Substitutions in a minibinder against a SnoaL-like domain-containing protein

The target was a bacterial SnoaL-like domain-containing protein.

Target sequence: MIPSRSDEGCCLAAFFVRDVQSLLKFKDYDYRYPQDGATQVRKMDLQENKRNAIAFYETAYRGNPRKAVEDYVGDEYIQHNPLVGNGPEAFIEYFERMQNEYPDKDITFVRAIAEGNLVALHTHQTWPNDIEYVTMDFFRFDHNGKIVEHWDALQEIPKETLNGHTMY

Starting minibinder: MGRLSREVRRAAIAAGAFPEDIRQIMRLAPPIENHPGPLTPEVMRRLFEARGSTKSDAQLERLAVIAEAYKKDAQ

A model of the two together, with the target as the first chain:
Amino acid sequence: MIPSRSDEGCCLAAFFVRDVQSLLKFKDYDYRYPQDGATQVRKMDLQENKRNAIAFYETAYRGNPRKAVEDYVGDEYIQHNPLVGNGPEAFIEYFERMQNEYPDKDITFVRAIAEGNLVALHTHQTWPNDIEYVTMDFFRFDHNGKIVEHWDALQEIPKETLNGHTMY
Amino acid sequence: MGRLSREVRRAAIAAGAFPEDIRQIMRLAPPIENHPGPLTPEVMRRLFEARGSTKSDAQLERLAVIAEAYKKDAQ
């Protein structure tokens, strides 16, 4: 008998399941899910990870980066932003300086997605003098739901666009 | 924001720059390129004040380092 297909999540996976993991190789992270060979781990809570990534970044951007690290960061913080040093203390130093020098900035979280041990955030930031940025950020979570690694890209939002749409 | 040369990026990293610092340097490119002497913090203060912007001493130290690298690279 040909196996029946479930319509729940399996239907979406089956339609586009060409085993994306076998076609893709990501150098520094598990695209799908963490390997279970390290330890007994709890199931990833994707919604909690999204909430925590947002809370972490908002807390830091609102001038409380030490609290952000204390509440949300695990045993390491591997930083890939070239303007920020590695580790949690460098993150704190960077965001404390930013708060002192640019206190009038704001951040809005436009979109968040989670899969496996990663959260991606789409942020919109407003800075003094009508300057706006978007960022695309990735955060990696450990098996305890703590943040341990960060990448980003940032772009200034231009005043004119070909399509007439915002970047958020 | 346009692309930065490797030398300007190295200076920005070493100075502990924020993205906004880099943007401000690019906005001041003509007066920076045309300034006849070193881009000291005091020179940078005058350039920003002429545009209605007040910077802290710490900001001016970073901006001067980045601006000097930018000017050298633009030569």
């Amino acid at each position: 008998m040909i196996p029946s297909r479930s319509d729940e999540g399996c239907c979406l996976a089956a339609f586009f399941v060409r085993d994306v993991q076998s076609l893709l190789k990501f150098k520094d992270y598990d695209y799908r899910y963490p390997q279970d060979g390290a330890t007994q781990v709890r199931k990833m809570d994707l919604q909690e990870n999204k909430r925590n990534a947002i809370a972490f970044y908002e807390t830091a951007y609102r001038g409380n980066p030490r609290k952000a690290v204390e509440d949300y960061v695990g045993d390491e913080y591997i930083q890939h932003n070239p303007l920020v040093g590695n580790g949690p203390e460098a993150f704190i130093e960077y965001f404390e300086r930013m708060q002192n020098e640019y206190p009038d900035k704001d951040i809005t979280f436009v979109r968040a997605i989670a899969e496996g041990n990663l959260v991606a955030l789409h942020t919109h930031q407003t800075w003094p003098n009508d300057i706006e940025y978007v960022t695309m950020d990735f955060f990696r979570f450990d098996h305890n739901g703590k943040i341990v690694e960060h990448w980003d890209a940032l772009q200034e939002i231009p005043k004119e666009t070909l399509n007439g749409h915002t970047m958020y | 924001m346009g692309r930065l040369s490797r030398e300007v990026r190295r200076a920005a990293i070493a100075a502990g720059a924020f993205p906004e610092d880099i943007r401000q340097i690019m906005r001041l490119a003509p007066p920076i390129e045309n300034h006849p002497g070193p881009l000291t913090p005091e020179v940078m203060r005058r350039l920003f004040e002429a545009r209605g912007s007040t910077k802290s001493d710490a900001q001016l130290e970073r901006l001067a380092v980045i601006a000097e690298a930018y000017k050298k690279d633009a030569q």

None of these binders was made or assayed, so every structure and every effect on binding is a computed prediction.

1. The first mutant was p.Arg23Phe + p.Ala58Ile. In the starting binder, Arg23 on helix 2 lay against target Ile131 and Glu156, while Ala58 on helix 4 grazed target Glu101. The pair was predicted to bind better and became the working design. Phe23 kept both neighbors and added target Tyr133, while Ile58 stayed peripheral. Binder Gln24 and Arg27 gained contacts around target Ile131, though binder Glu20 lost its hydrogen bond to Tyr133. An aromatic ring plausibly suited this hydrophobic patch, but neither substitution was tried alone.

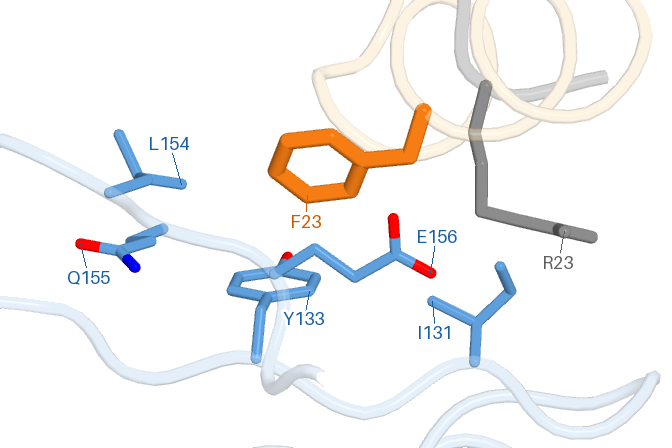
The p.Arg23Phe site, with the old side chain in gray, the new one in orange, and target residues including Ile131, Tyr133 and Glu156 in blue. Here and below, any dashes link polar atoms that lie close in one sampled model; only those that persist from model to model count as bonds in the text.

2. Next, p.Gly16Asp + p.Phe23Leu changed a loop glycine whose backbone hydrogen-bonded to target Arg97, along with the ring on target Ile131, Tyr133 and Glu156. This was computed to be strongly unfavorable, and no reliable complex emerged. The loop may have needed glycine's small size or backbone freedom, although losing the ring could also have mattered.

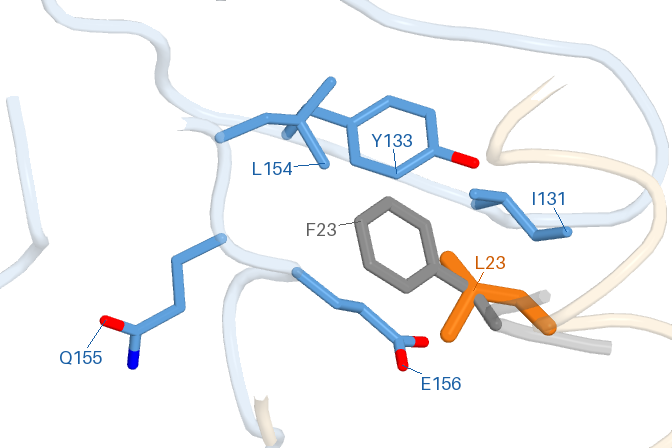
The p.Phe23Leu substitution beside target Ile131, Tyr133 and Glu156.

3. In p.Arg27Lys, the original helix 2 arginine touched target Ile131, formed a salt bridge with Glu156 and hydrogen-bonded to the Asp130 backbone. Predicted binding was about the same, so the working design stood. Lysine kept the first two interactions and lost the third, while binder Gln24 gained a hydrogen bond to the target's Asn129 backbone. The Asp130 bond seemed dispensable or replaceable.

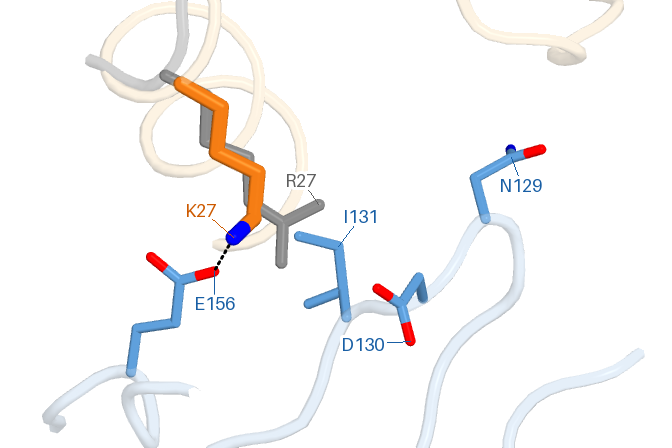
The p.Arg27Lys substitution with target Asn129, Asp130, Ile131 and Glu156.

4. The mutant p.Phe18Ser + p.Gln24Val replaced a loop phenylalanine nestled among target Tyr94, Arg97, Met98 and Tyr102, and a helix 2 glutamine resting on target Ile131. It was predicted to bind far worse and could not be placed with confidence. Serine probably left the ring's pocket empty, but the valine might have contributed too.

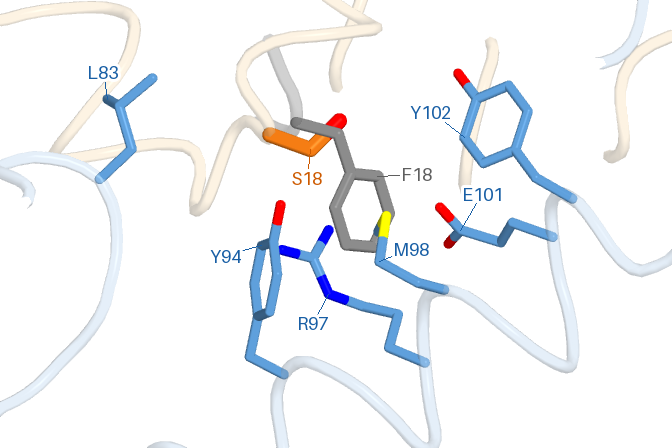
The p.Phe18Ser substitution among target Tyr94, Arg97, Met98 and Tyr102.

5. With p.Ile58Arg, a helix 4 residue that only brushed target Glu101 became positively charged. The computed effect was essentially neutral, and Ile58 was retained. Arginine made fuller contact with Glu101 but formed no salt bridge, suggesting that a nearby opposite charge was worth little at this edge.

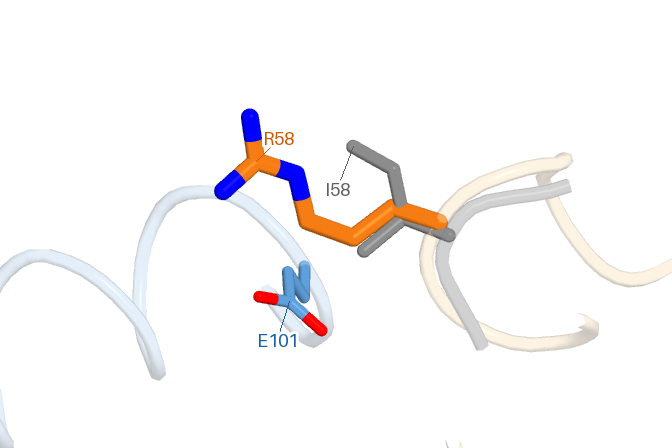
The p.Ile58Arg substitution next to target Glu101.

6. On its own, p.Phe18Ser removed the ring that sat against target Tyr94, Arg97, Met98 and Tyr102. It was computed to be highly unfavorable, leaving no trustworthy binding mode. This substitution was thus enough for a large loss without any change at binder Gln24. A small polar side chain presumably could not replace the ring's broad nonpolar surface.

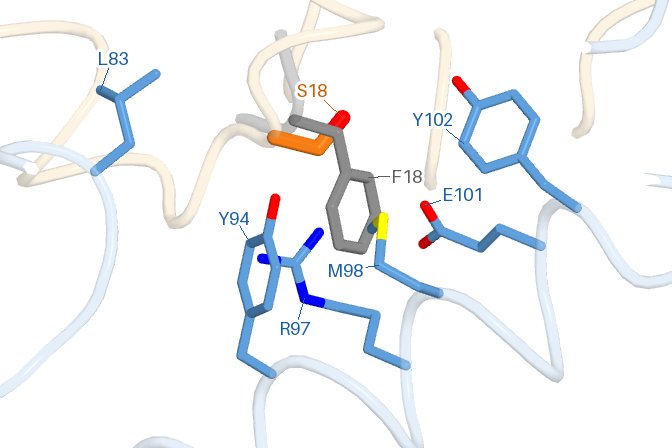
The p.Phe18Ser site, surrounded by target Leu83, Tyr94, Arg97, Met98, Glu101 and Tyr102.

7. In p.Phe18Leu + p.Arg27Ala, the same ring became leucine, and the arginine reaching target Asp130, Ile131 and Glu156 was cut back. The mutant was predicted to bind much worse, with its position on the target uncertain. Hydrophobicity without a flat ring may have been insufficient at position 18, though the loss of Arg27 confounded that reading.

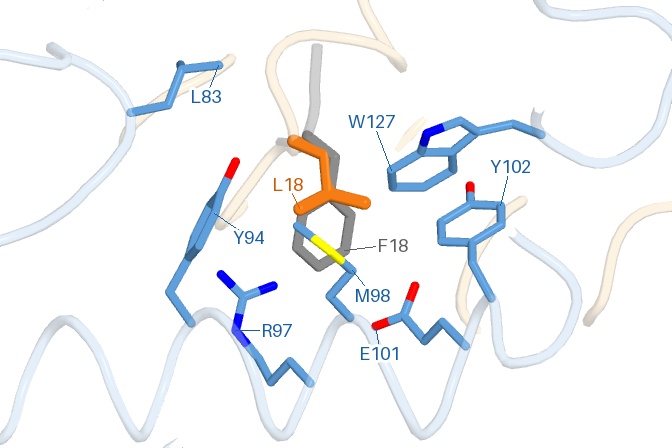
The p.Phe18Leu substitution, overlaid on the working design's pose, near target Tyr94, Met98, Tyr102 and Trp127.

8. The mutant p.Asp21Val + p.Gln59Tyr altered two partners of target Tyr102. Binder Asp21 on helix 2 hydrogen-bonded to it, while Gln59 on helix 4 leaned on it and bonded to the target's Glu101 backbone. The combination was computed to be unfavorable. Val21 scarcely reached Tyr102, and Tyr59 lay against target Asn129 instead. New contacts from binder Phe18, Glu20 and Lys55 apparently did not make up for the original polar interactions.

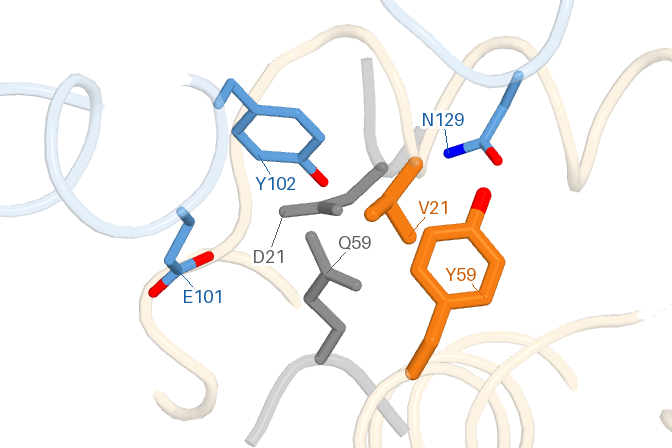
The p.Asp21Val + p.Gln59Tyr substitutions with target Glu101, Tyr102 and Asn129.

9. Two rings were exchanged in p.Phe18Ser + p.Phe23Arg, one from the pocket by target Tyr94 and Met98, the other from the patch at target Ile131 and Tyr133. Binding was predicted to be far worse, and no dependable complex was obtained. Since Ser18 alone had done as much, this said little about restoring Arg23.

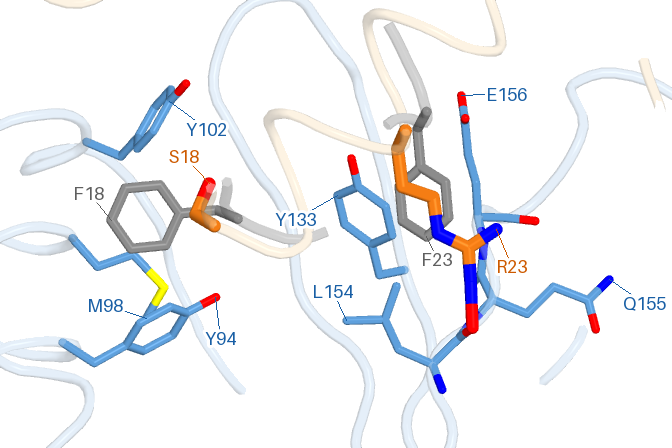
The p.Phe18Ser + p.Phe23Arg substitutions with target Tyr94, Met98, Tyr102, Tyr133 and Glu156.

10. Before p.Ile13Ser + p.Gly16Ala, binder Ile13 on helix 1 rested on target Pro82, and the Gly16 backbone bonded to target Arg97. The pair was computed to be very unfavorable and gave no convincing docked structure. Both mutants that replaced Gly16 had fared badly, consistent with a need for glycine, but each carried a second substitution.

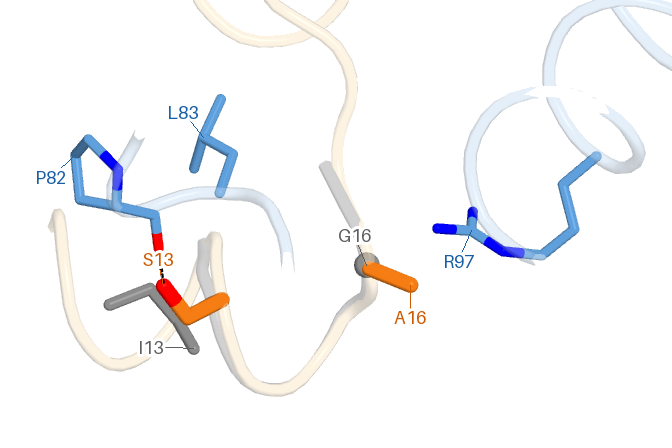
The p.Ile13Ser + p.Gly16Ala substitutions near target Pro82, Leu83 and Arg97.

11. The mutant p.Ala17Gln + p.Gln24Val changed a loop alanine in light contact with target Leu83 and Tyr94, plus the glutamine on target Ile131. It was predicted to bind far worse, with no well-defined placement. Glutamine might have crowded the loop, or beta-branched valine might have destabilized helix 2. The two effects could not be separated.

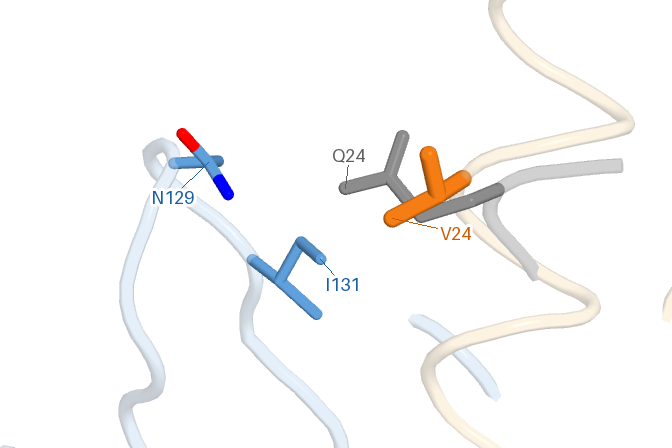
The p.Gln24Val substitution beside target Asn129 and Ile131.

12. In p.Ile13Lys, the helix 1 isoleucine covering target Pro82 became lysine. The prediction was for worse binding. Lys13 only skimmed target Pro82 and Leu83, so this nonpolar spot probably preferred a compact hydrophobic side chain to a flexible charged one.

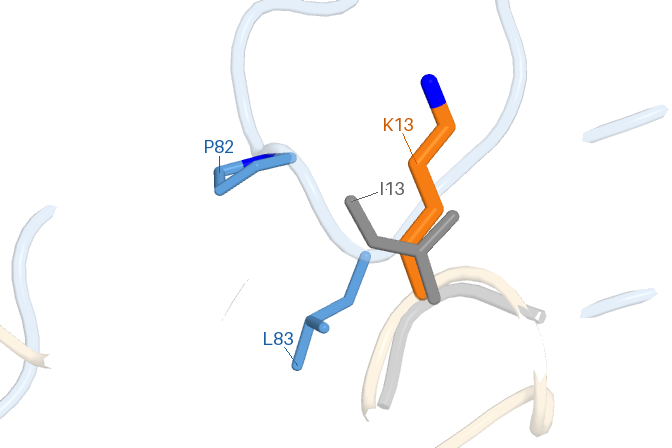
The p.Ile13Lys substitution with target Pro82 and Leu83.

13. Next came p.Phe18Lys + p.Ile22Val, affecting the ring amid target Tyr94, Arg97, Met98 and Tyr102 and a helix 2 residue at the fringe of target Leu83. It was computed to be severely unfavorable, and the bound arrangement was unresolved. A positive charge in a largely hydrophobic pocket beside Arg97 was the likelier cause, although Val22 was never examined alone.

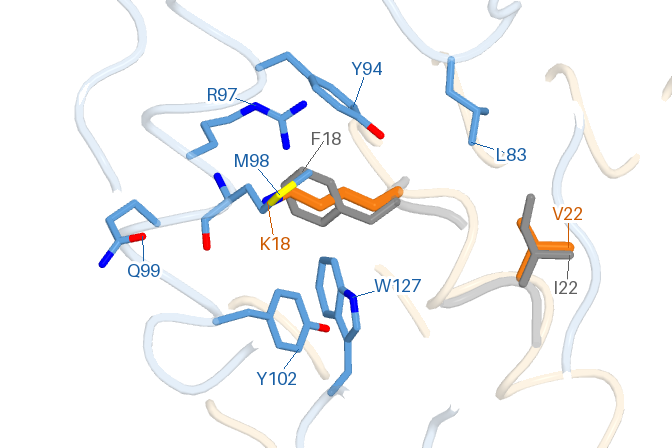
The p.Phe18Lys + p.Ile22Val substitutions, overlaid on the working design's pose, near target Leu83, Tyr94, Arg97, Met98 and Tyr102.

14. The mutant p.Arg27Ile + p.Ser53Phe replaced the arginine contacting target Asp130, Ile131 and Glu156, and a loop serine hydrogen-bonded to target Asn129. Predicted to bind better, it became the working design. Ile27 kept only the Ile131 contact, Phe53 lay across Asn129 and Asp130, and binder Gln24 and Thr54 gained hydrogen bonds to Asn129. A closer fit against this target loop may have outweighed the lost polar interactions, with each substitution's share unknown.

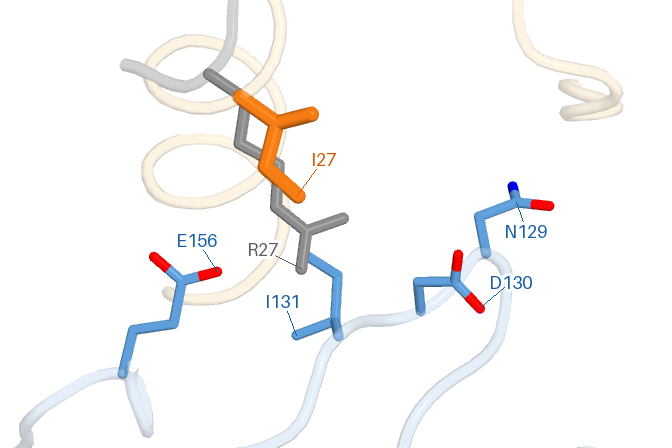
The p.Arg27Ile substitution with target Asn129, Asp130, Ile131 and Glu156.

15. In p.Thr54Gln, the original loop threonine hydrogen-bonded through its backbone to target Asn129. The substitution was computed to be strongly unfavorable. Gln54 lost that bond and made only marginal contact with Asn129. The contacts alone did not explain so large a drop, though threonine may have helped shape the binder's loop.

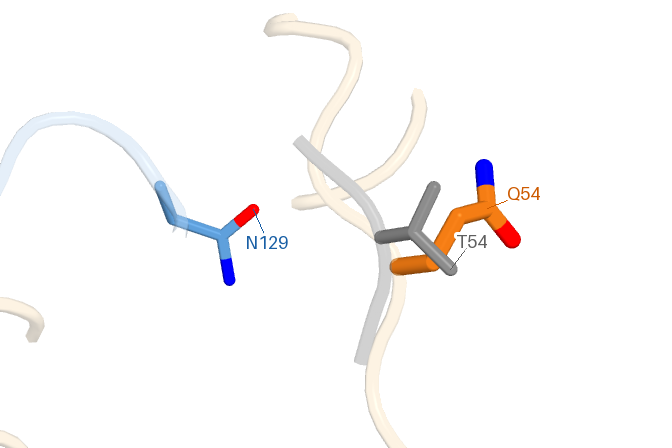
The p.Thr54Gln substitution next to target Asn129.

16. The substitution p.Glu20Val changed a helix 2 glutamate lying against target Tyr102, Trp127 and Ile131. This mutant was predicted to bind better and was carried forward as the working design. Valine kept the same neighbors, probably without the cost of stripping water from a carboxylate. The gain came even though binder Gln24 and Thr54 lost their hydrogen bonds to target Asn129, suggesting that neither bond was essential.

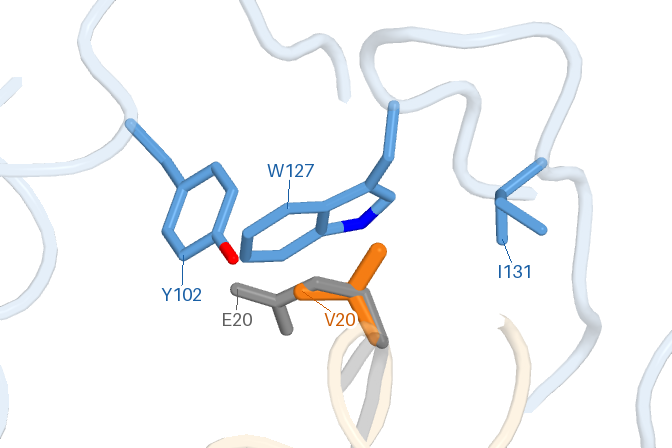
The p.Glu20Val substitution among target Tyr102, Trp127 and Ile131.

17. With p.Phe53Gln + p.Ile58Arg, the ring on target Asn129 and Asp130 was replaced, together with the isoleucine just reaching target Glu101. The pair was computed to be unfavorable and was not kept. Gln53 touched and hydrogen-bonded to Asn129 but lost Asp130, while Arg58 remained marginal. Because Arg58 had been neutral in an earlier background, losing the ring was the more likely cause.

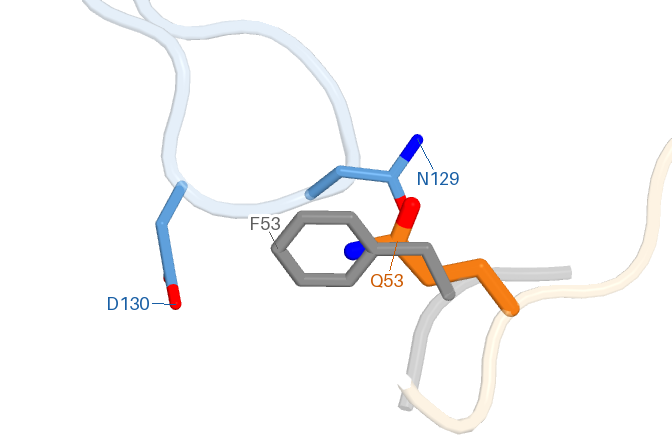
The p.Phe53Gln substitution beside target Asn129 and Asp130.

The best design overall was mutant 16, which carried p.Glu20Val + p.Arg23Phe + p.Arg27Ile + p.Ser53Phe + p.Ala58Ile and was predicted to bind far better than the start.

Final sequence: MGRLSREVRRAAIAAGAFPVDIFQIMILAPPIENHPGPLTPEVMRRLFEARGFTKSDIQLERLAVIAEAYKKDAQ

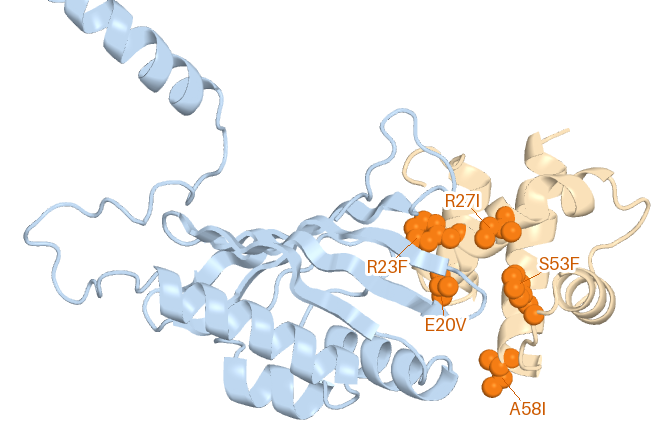
The final complex, with the target in pale blue, the binder in pale orange and the side chains that differ from the start as orange spheres.

The predictions favored a binder anchored by Phe18 among target Tyr94, Arg97, Met98 and Tyr102, with hydrophobic Ile13 on target Pro82. They also favored a nonpolar face on helix 2, with Val20 against target Tyr102 and Trp127, and Phe23 and Ile27 around target Ile131, plus an aromatic Phe53 over target Asn129 and Asp130. Support for those last three binder residues came only from paired substitutions. Polar Asp21 and Gln59 appeared worth keeping as partners for target Tyr102, whereas binder position 58 mattered little.

The substitutions to avoid, by these predictions, were any that removed the ring at binder position 18, lysine at 13 and glutamine at 54. On less direct evidence, Gly16 and Ala17 were best left small, and Gln24 was best not exchanged for valine.